The target is a thioredoxin domain-containing protein from Thermotogae, and the sequence used here may be a single domain of it. The binding site combines a short stretch of helix with neighbouring loops.

Target sequence: MKEITLRELREVTGLVLVDFFSPGCGVCTAIETKLVAVEKDFPSWKFFKINTVENPAVASEYSVFTVPTIVVQTDGREQKRWSRYFSLEDVIEFLHEIDETEG

The starting design is an 86-residue minibinder: MALLVKNMIDSAEREARRFRKKVAKRGTPKARRTLKIIDHYLDPVAEFRSDLRRIVKNGGDLSKLLALKGEVEFFMPAFQVVVADN

The predicted pose of the binder on its target:
């Protein structure tokens, strides 16, 4: 799962899932491990992670104030986000929903 | 520990609402966008209060209080980025 900066995210198009994390966040690590396992099932999607400590402007630009936060966007437009308490199954179901609509 | 966490949450809310009042007076399109960002910050504040209230009602488990304190400690400084950018 590729780590990018906020600057790099501004340049990305297409189907994107962004995992916002911080170092030392155990829940963030668990979410990332599961996302890595799932990534191969979504070959048309770009899975990225962003370190919120190294990219503090995510607070003002993406309104990311808690971790983990997952944002799904298409062509630079946010479609849905999940924060704090969520099931990764809900995230995966949403990716499939977009694939059905877009495919 | 419960009182400490409550004071931290109260402090975060007070700071955000103080800045919100200042921004609301501006009346510009940029100010309207800033208000939305501040409101997104205030949403987790309500969640943290609910979590704290639940922990205390259920006996004040120290492990759960410390976990919540850690979340609030991460949350509080993020608002300074909003202030600096606006």
């Amino acid at each position: 799962m590729k780590e990018i900066t906020l600057r790099e995210l501004r340049e990305v198009t297409g189907l994107v899932l962004v995992d916002f994390f911080s170092p030392g966040c155990g829940v963030c690590t668990a979410i990332e491990t599961k996302l890595v396992a799932v990534e191969k099932d979504f070959p048309s999607w770009k899975f990225f992670k962003i370190n919120t400590v190294e990219n503090p402007a995510v607070a003002s630009e993406y309104s990311v104030f808690t971790v983990p936060t997952i944002v799904v966007q298409t062509d630079g437009r946010e479609q849905k986000r999940w924060s704090r308490y969520f099931s990764l199954e809900d995230v995966i179901e949403f990716l499939h929903e977009i694939d059905e609509t877009e495919g | 520990m419960a009182l400490l966490v409550k004071n931290m949450i109260d402090s975060a809310e007070r700071e955000a609402r103080r800045f919100r009042k200042k921004v609301a007076k501006r009346g510009t399109p940029k100010a309207r966008r800033t208000l939305k960002i501040i409101d997104h910050y205030l949403d987790p504040v309500a969640e943290f209060r609910s979590d704290l209230r639940r922990i205390v009602k259920n006996g004040g488990d120290l492990s759960k209080l410390l976990a919540l304190k850690g979340e609030v400690e991460f949350f509080m400084p993020a608002f300074q980025v909003v202030v600096a950018d606006n």

All structures and outcomes here come from computed predictions of the interface, not from measurements.

The binder meets the target with its second and third helices. Binder Ile37, Tyr41, Phe75 and Val82 gather around Phe65 in a target loop. On another loop, target Arg84 forms salt bridges with binder Glu47, Asp51 and Glu71. Binder Val81, Val82 and Asp85 lie against the target helix that carries Pro56, Ala59 and Ser60. Every change is made in the binder, and each variant is compared with its parent, the best design up to that point.

## Variant 1: I37K

What happens when lysine replaces Ile37 in the binder's second helix?

Result: The change is predicted to be harmful. Ile37 rests against target Phe65, and with lysine the binder cannot be placed reliably, so its new contacts are unknown. A charged, flexible side chain is probably a poorer partner for that ring than a branched hydrocarbon.

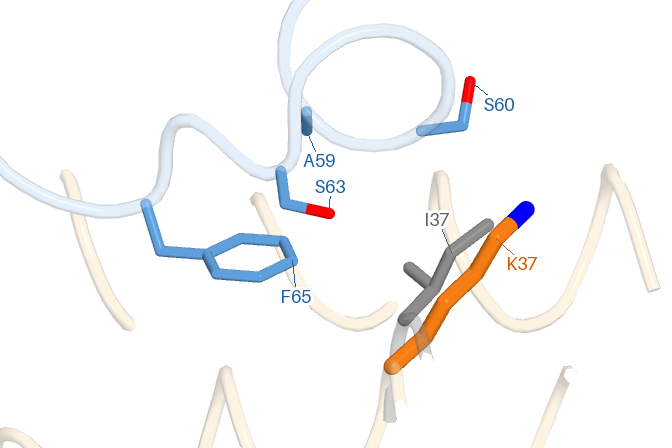
I37K beside target Ser60, Ser63 and Phe65, with the old side chain in gray, the new one in orange and target residues in blue. In every panel, a dashed line is a polar contact in that particular model; the description keeps to bonds found in a majority of the models.

## Variant 2: F48Y

Does it matter if Phe48, in the second helix, gains a hydroxyl group?

Result: This small addition is predicted to be harmful. Phe48 lies against target Arg84, while the tyrosine variant has no dependable bound structure. The ring is retained, so the hydroxyl may lack either room or a hydrogen-bond partner.

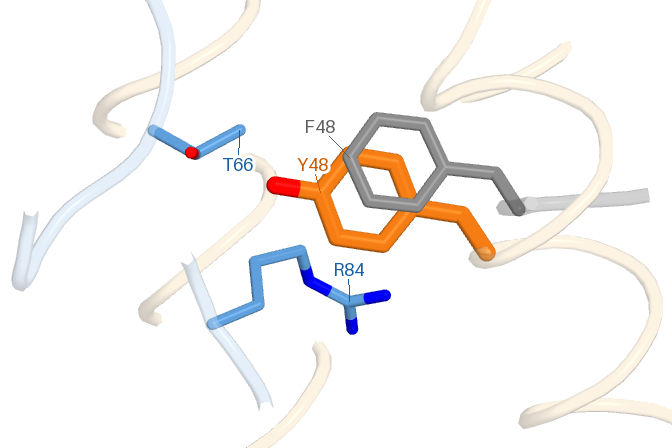
F48Y with target Thr66 and Arg84.

## Variant 3: H40W and L68Q

How does the design fare with tryptophan for His40 in the second helix and glutamine for Leu68 in the third?

Result: The pair is predicted to be very harmful. In the parent, His40 sits against target Ser63 and Leu68 only grazes target Arg84. The variant's position on the target is uncertain. Tryptophan may be too bulky, and glutamine may weaken nonpolar packing, but their effects cannot be separated here.

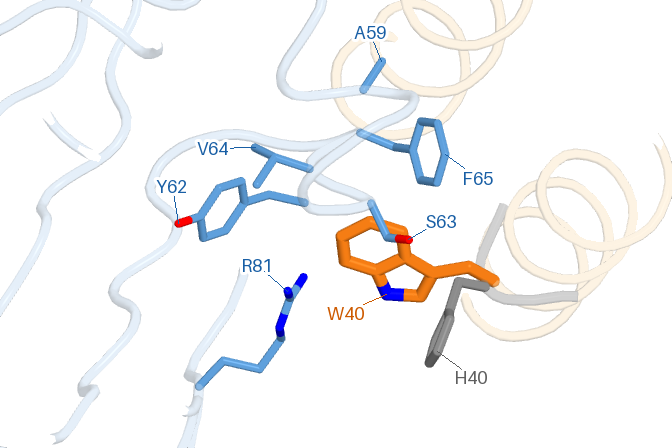
H40W near target Tyr62, Ser63 and Phe65, with the variant superimposed on the parent.

## Variant 4: P44Q and E47M

What follows when Pro44 becomes glutamine and Glu47 becomes methionine, about a turn apart on the second helix?

Result: Together they are predicted to be harmful. Pro44 nestles against target Thr66, whereas Gln44 only brushes Thr66 and Arg84. Met47 gives up the salt bridge to target Arg84 and keeps just a marginal contact. Both positions loosen their hold, and either could account for the decline.

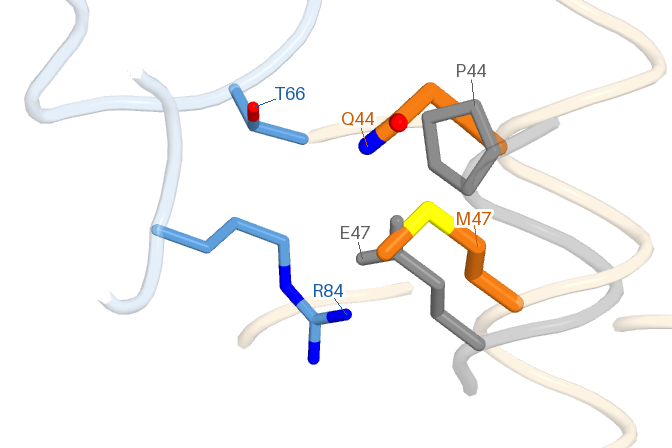
P44Q and E47M with target Thr66 and Arg84.

## Variant 5: I37K and L68Q

What if two nonpolar residues, Ile37 and Leu68, become lysine and glutamine?

Result: This combination is predicted to be very harmful. The parent's contacts are with target Phe65 and, faintly, Arg84, and no trustworthy model shows what replaces them. I37K alone costs less, which suggests that L68Q adds damage. Since Leu68 hardly reaches the target, it may matter for the binder's own packing.

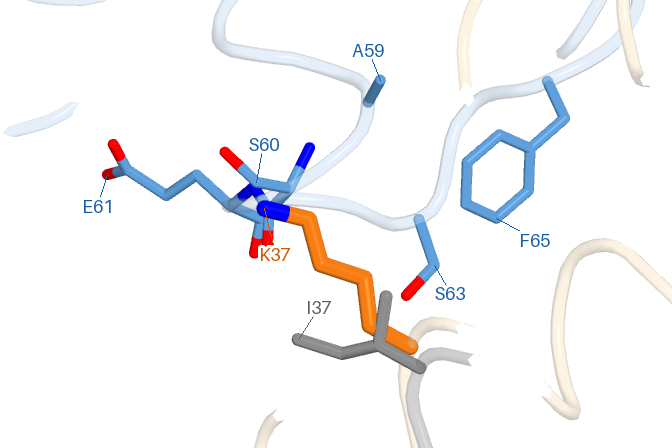
I37K near target Ser60, Ser63 and Phe65, with the variant overlaid on the parent.

## Variant 6: E47Y

How does tyrosine do in place of Glu47 in the second helix?

Result: On its own, this change is predicted to be strongly harmful. Glu47 pairs with the positive charge of target Arg84, and the variant finds no convincing binding arrangement. Tyrosine can stack against arginine in other settings, but here the lost charge, the added bulk or both appear to outweigh any such benefit.

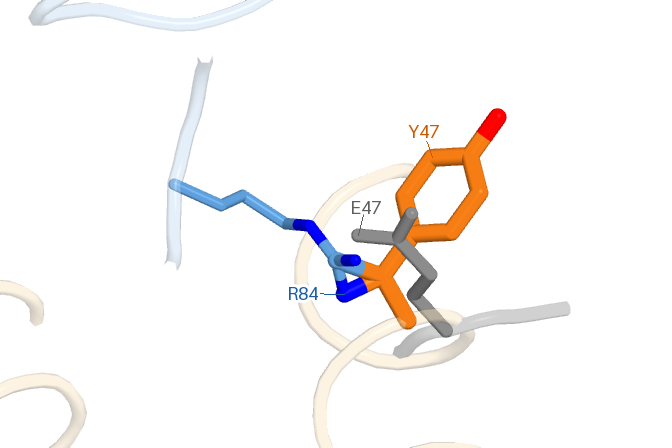
E47Y with target Arg84.

## Variant 7: Y41N and P44K

What is the effect of asparagine for Tyr41 and lysine for Pro44, both in the second helix?

Result: The two are predicted to be very harmful. Tyr41 and Pro44 cover target Phe65 and Thr66, respectively, and the variant's contacts cannot be assigned. Asparagine removes a broad aromatic surface, while lysine brings positive charge toward target Arg84. Either is a plausible cause.

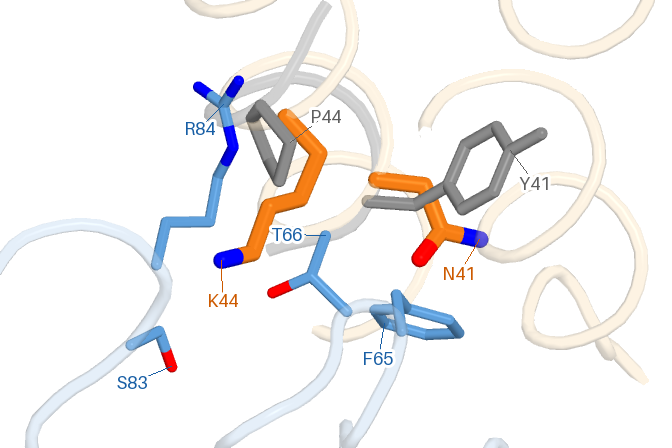
Y41N and P44K near target Phe65, Thr66 and Arg84, with the variant superimposed on the parent.

## Variant 8: F48Y and F74M

What happens when F48Y is joined by methionine in place of Phe74 in the third helix?

Result: The double change is predicted to be highly harmful. In the parent, Phe48 meets target Arg84, and Phe74 spans target Ser22, Thr66 and Val67. The variant cannot be positioned with confidence. The drop exceeds that of F48Y alone, suggesting that flexible methionine fills this spot less well than a flat ring.

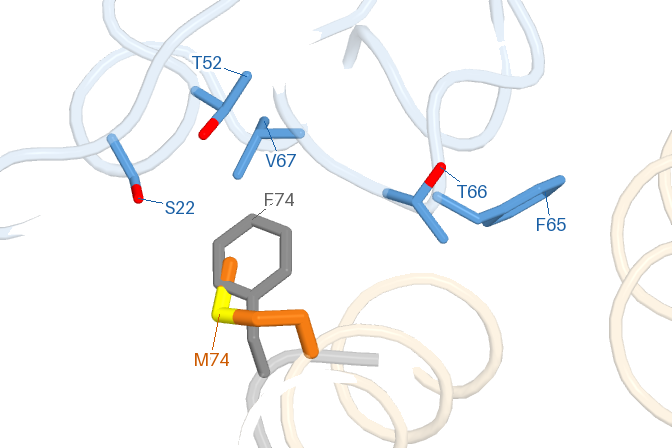
F74M near target Ser22, Thr66 and Val67, with the variant overlaid on the parent.

## Variant 9: L68F

How does the third helix take a larger nonpolar residue, phenylalanine, at position 68?

Result: The swap is predicted to be harmful. Leu68 makes only glancing contact with target Arg84, and the variant has no reliable bound model, so the contacts do not explain the outcome.

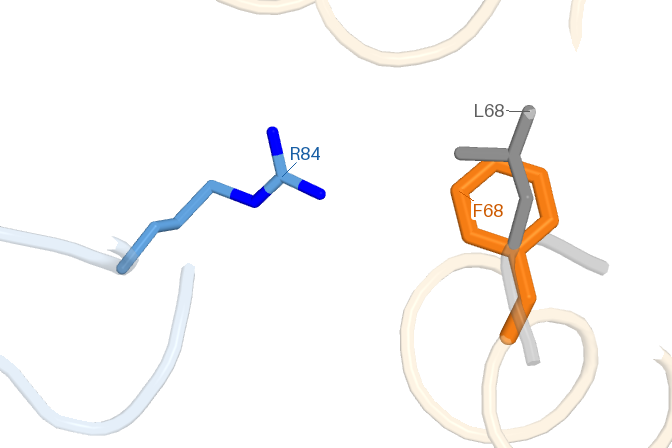
L68F with target Arg84.

## Variant 10: I37Y and E47H

What do two new rings on the second helix bring, tyrosine at 37 and histidine at 47?

Result: They are predicted to be very harmful. The parent uses Ile37 against target Phe65 and Glu47 against target Arg84, and where the new side chains would sit is unclear. Histidine cannot supply glutamate's negative charge, which fits the other results at 47, though the bulkier Tyr37 may contribute too.

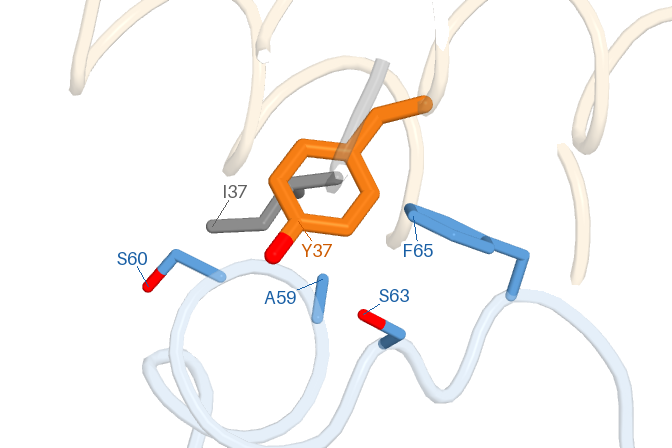
I37Y with target Ala59, Ser60, Ser63 and Phe65.

## Variant 11: P44L

What happens when leucine replaces Pro44 in the second helix?

Result: The change is predicted to be very helpful, and this variant becomes the parent. Pro44 contacts only target Thr66, while Leu44 keeps that contact and also reaches Phe65. The longer nonpolar side chain probably covers the loop more fully. Leucine also restores a backbone hydrogen-bond donor, which may steady the helix. Glutamine and lysine would do that too, but they appear only alongside other changes, so the two explanations remain entangled.

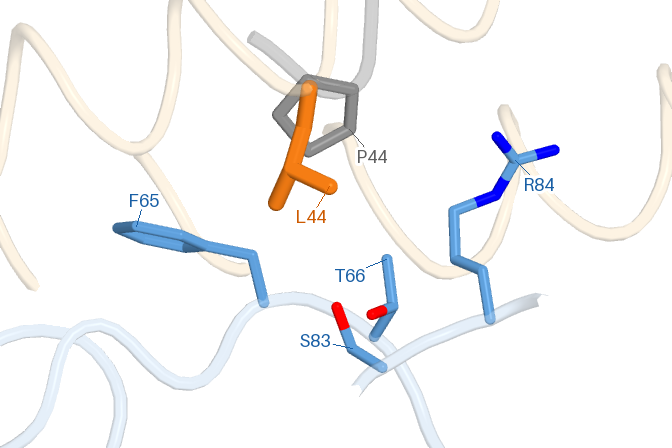
P44L with target Phe65, Thr66 and Arg84.

## Variant 12: I37H and V82Y

With Leu44 in place, how do histidine at 37 and tyrosine at 82, in the third helix, perform?

Result: The pair is predicted to be strongly harmful. Ile37 in this parent touches target Ser63 and Phe65, whereas His37 leaves Phe65 and hydrogen-bonds to Ser63. Tyr82 keeps valine's contacts with target Ser60 and Phe65 and adds Ala59. Elsewhere, binder Phe74 and Phe79 reach Phe65, but His40 loses target Ser63 and Phe74 loses target Ser22. The new rings may shift the binder into a poorer fit despite the added contacts, and neither change can be blamed alone.

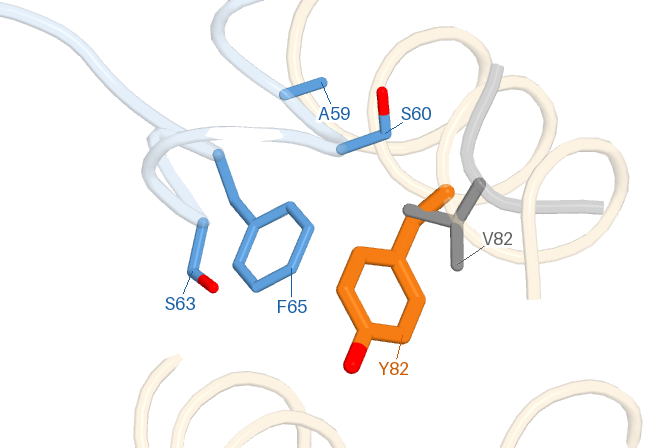
V82Y with target Ala59, Ser60 and Phe65.

## Variant 13: I37K

How does lysine at 37 behave now that the parent carries Leu44?

Result: It is again predicted to be harmful. Ile37 lies against target Ser63 and Phe65. Lys37 instead settles along target Ser60 and hydrogen-bonds to its backbone. That polar link apparently does not repay the packing given up.

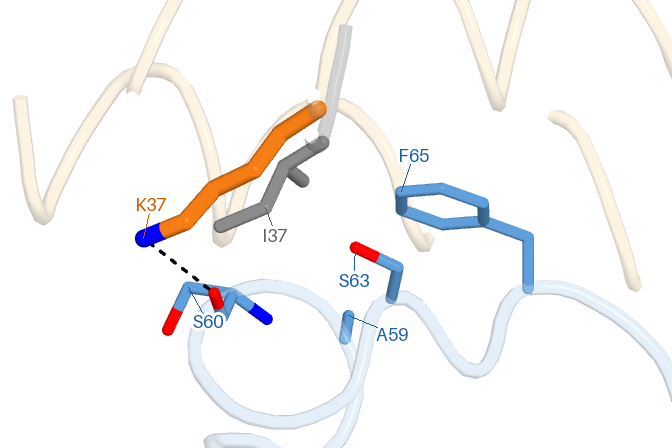
I37K with target Ala59, Ser60, Ser63 and Phe65.

## Variant 14: E71Q

What if Glu71 in the third helix becomes glutamine, similar in shape but neutral?

Result: Removing the charge is predicted to be harmful. The salt bridge to target Arg84 becomes a hydrogen bond. Because the side chain still reaches the same partner, the comparison suggests that the charge itself matters.

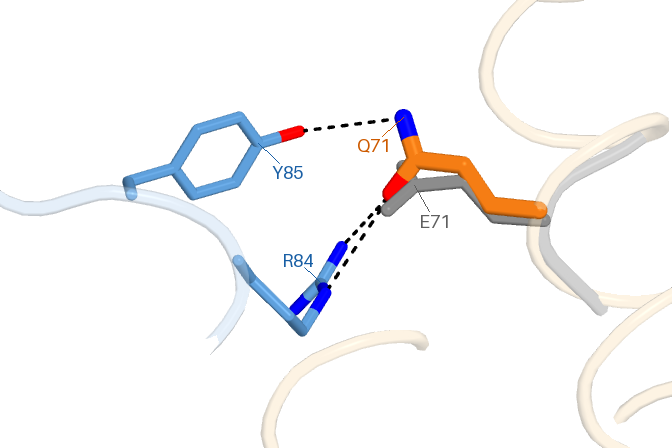
E71Q with target Arg84 and Tyr85.

## Variant 15: I37K and F75A

What comes of pairing I37K with alanine in place of Phe75 in the third helix?

Result: The combination is predicted to be helpful, and both changes pass into the new parent. Lys37 again trades target Ser63 and Phe65 for packing and a backbone hydrogen bond at Ser60. Ala75, though much smaller than phenylalanine, still touches target Phe65. Binder Phe74 and Phe79 now meet Phe65 as well, and Leu44 reaches target Arg84, while Phe74 loses target Ser22 and Val81 loses target Pro56.

I37K alone sets the same parent back, so the gain points to F75A, at least when Lys37 is present. Removing a bulky ring may let its neighbours close around Phe65. Those contacts are probably not the whole explanation, since Phe74 and Phe79 also gain them in variant 12.

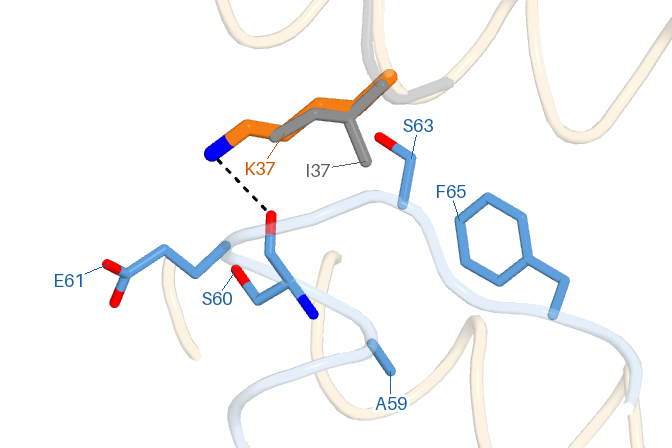
I37K with target Ser60, Glu61, Ser63 and Phe65.

## Variant 16: F79L

How does leucine compare with Phe79, one turn further along the third helix?

Result: The smaller side chain is predicted to be harmful. Phe79 presses against target Phe65, which Leu79 scarcely reaches. Binder Ala75 also loses Phe65, and His40 loses target Ser63. With alanine at 75, the ring at 79 seems to help keep the surrounding interface seated.

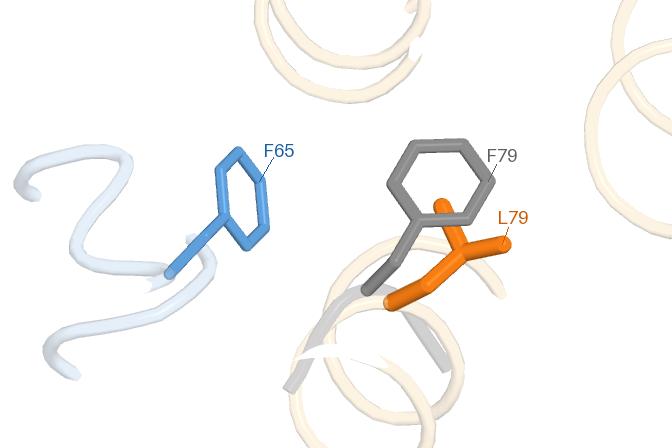
F79L with target Phe65.

## Variant 17: E47K

What happens when lysine reverses the charge of Glu47 in the second helix?

Result: The reversal is predicted to be harmful. The salt bridge to target Arg84 dwindles to a faint contact, and binder Asp51 loses its hydrogen bond to target Tyr85, although Val81 regains target Pro56. The lost attraction, perhaps with repulsion between lysine and arginine, is the likely reason.

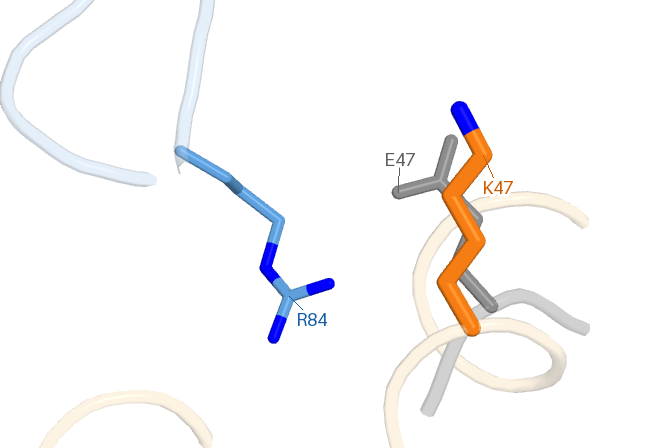
E47K with target Arg84.

## What this target wants

The best design overall is variant 15, which carries I37K, P44L and F75A. It is predicted to be far better than the starting design, and its interface is modelled with confidence.

Final sequence: MALLVKNMIDSAEREARRFRKKVAKRGTPKARRTLKKIDHYLDLVAEFRSDLRRIVKNGGDLSKLLALKGEVEFAMPAFQVVVADN

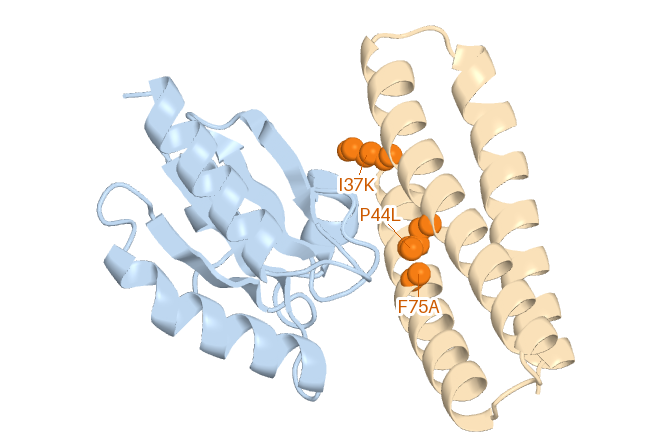
The final complex, with the target in pale blue, the binder in pale orange and the side chains changed by I37K, P44L and F75A as orange spheres.

Around target Phe65, the predictions favor a closely fitted, largely nonpolar surface, supplied by binder Tyr41, Leu44, Phe74, Ala75, Ala78, Phe79 and Val82. Size matters position by position: leucine is preferred to proline at 44, and rings at 74 and 79 go with a small residue at 75. Lysine at 37 appears in an improved design only together with Ala75, and as a single change it ranks below isoleucine.

Around target Arg84, they favor negative charge from binder Glu47, Asp51 and Glu71, with phenylalanine at 48 and leucine retained at 68. The evidence for charge is direct at 47 and 71, while Asp51 is supported only by its modelled contacts. Binder His40 against target Ser63, and Lys37, Val81 and Asp85 along the target helix, complete the interface.

The predictions argue against neutralizing or reversing the acids facing Arg84, adding a hydroxyl to Phe48, or shrinking Phe79 once it meets the target. They also caution against giving up packing on Phe65 merely to gain a hydrogen bond nearby.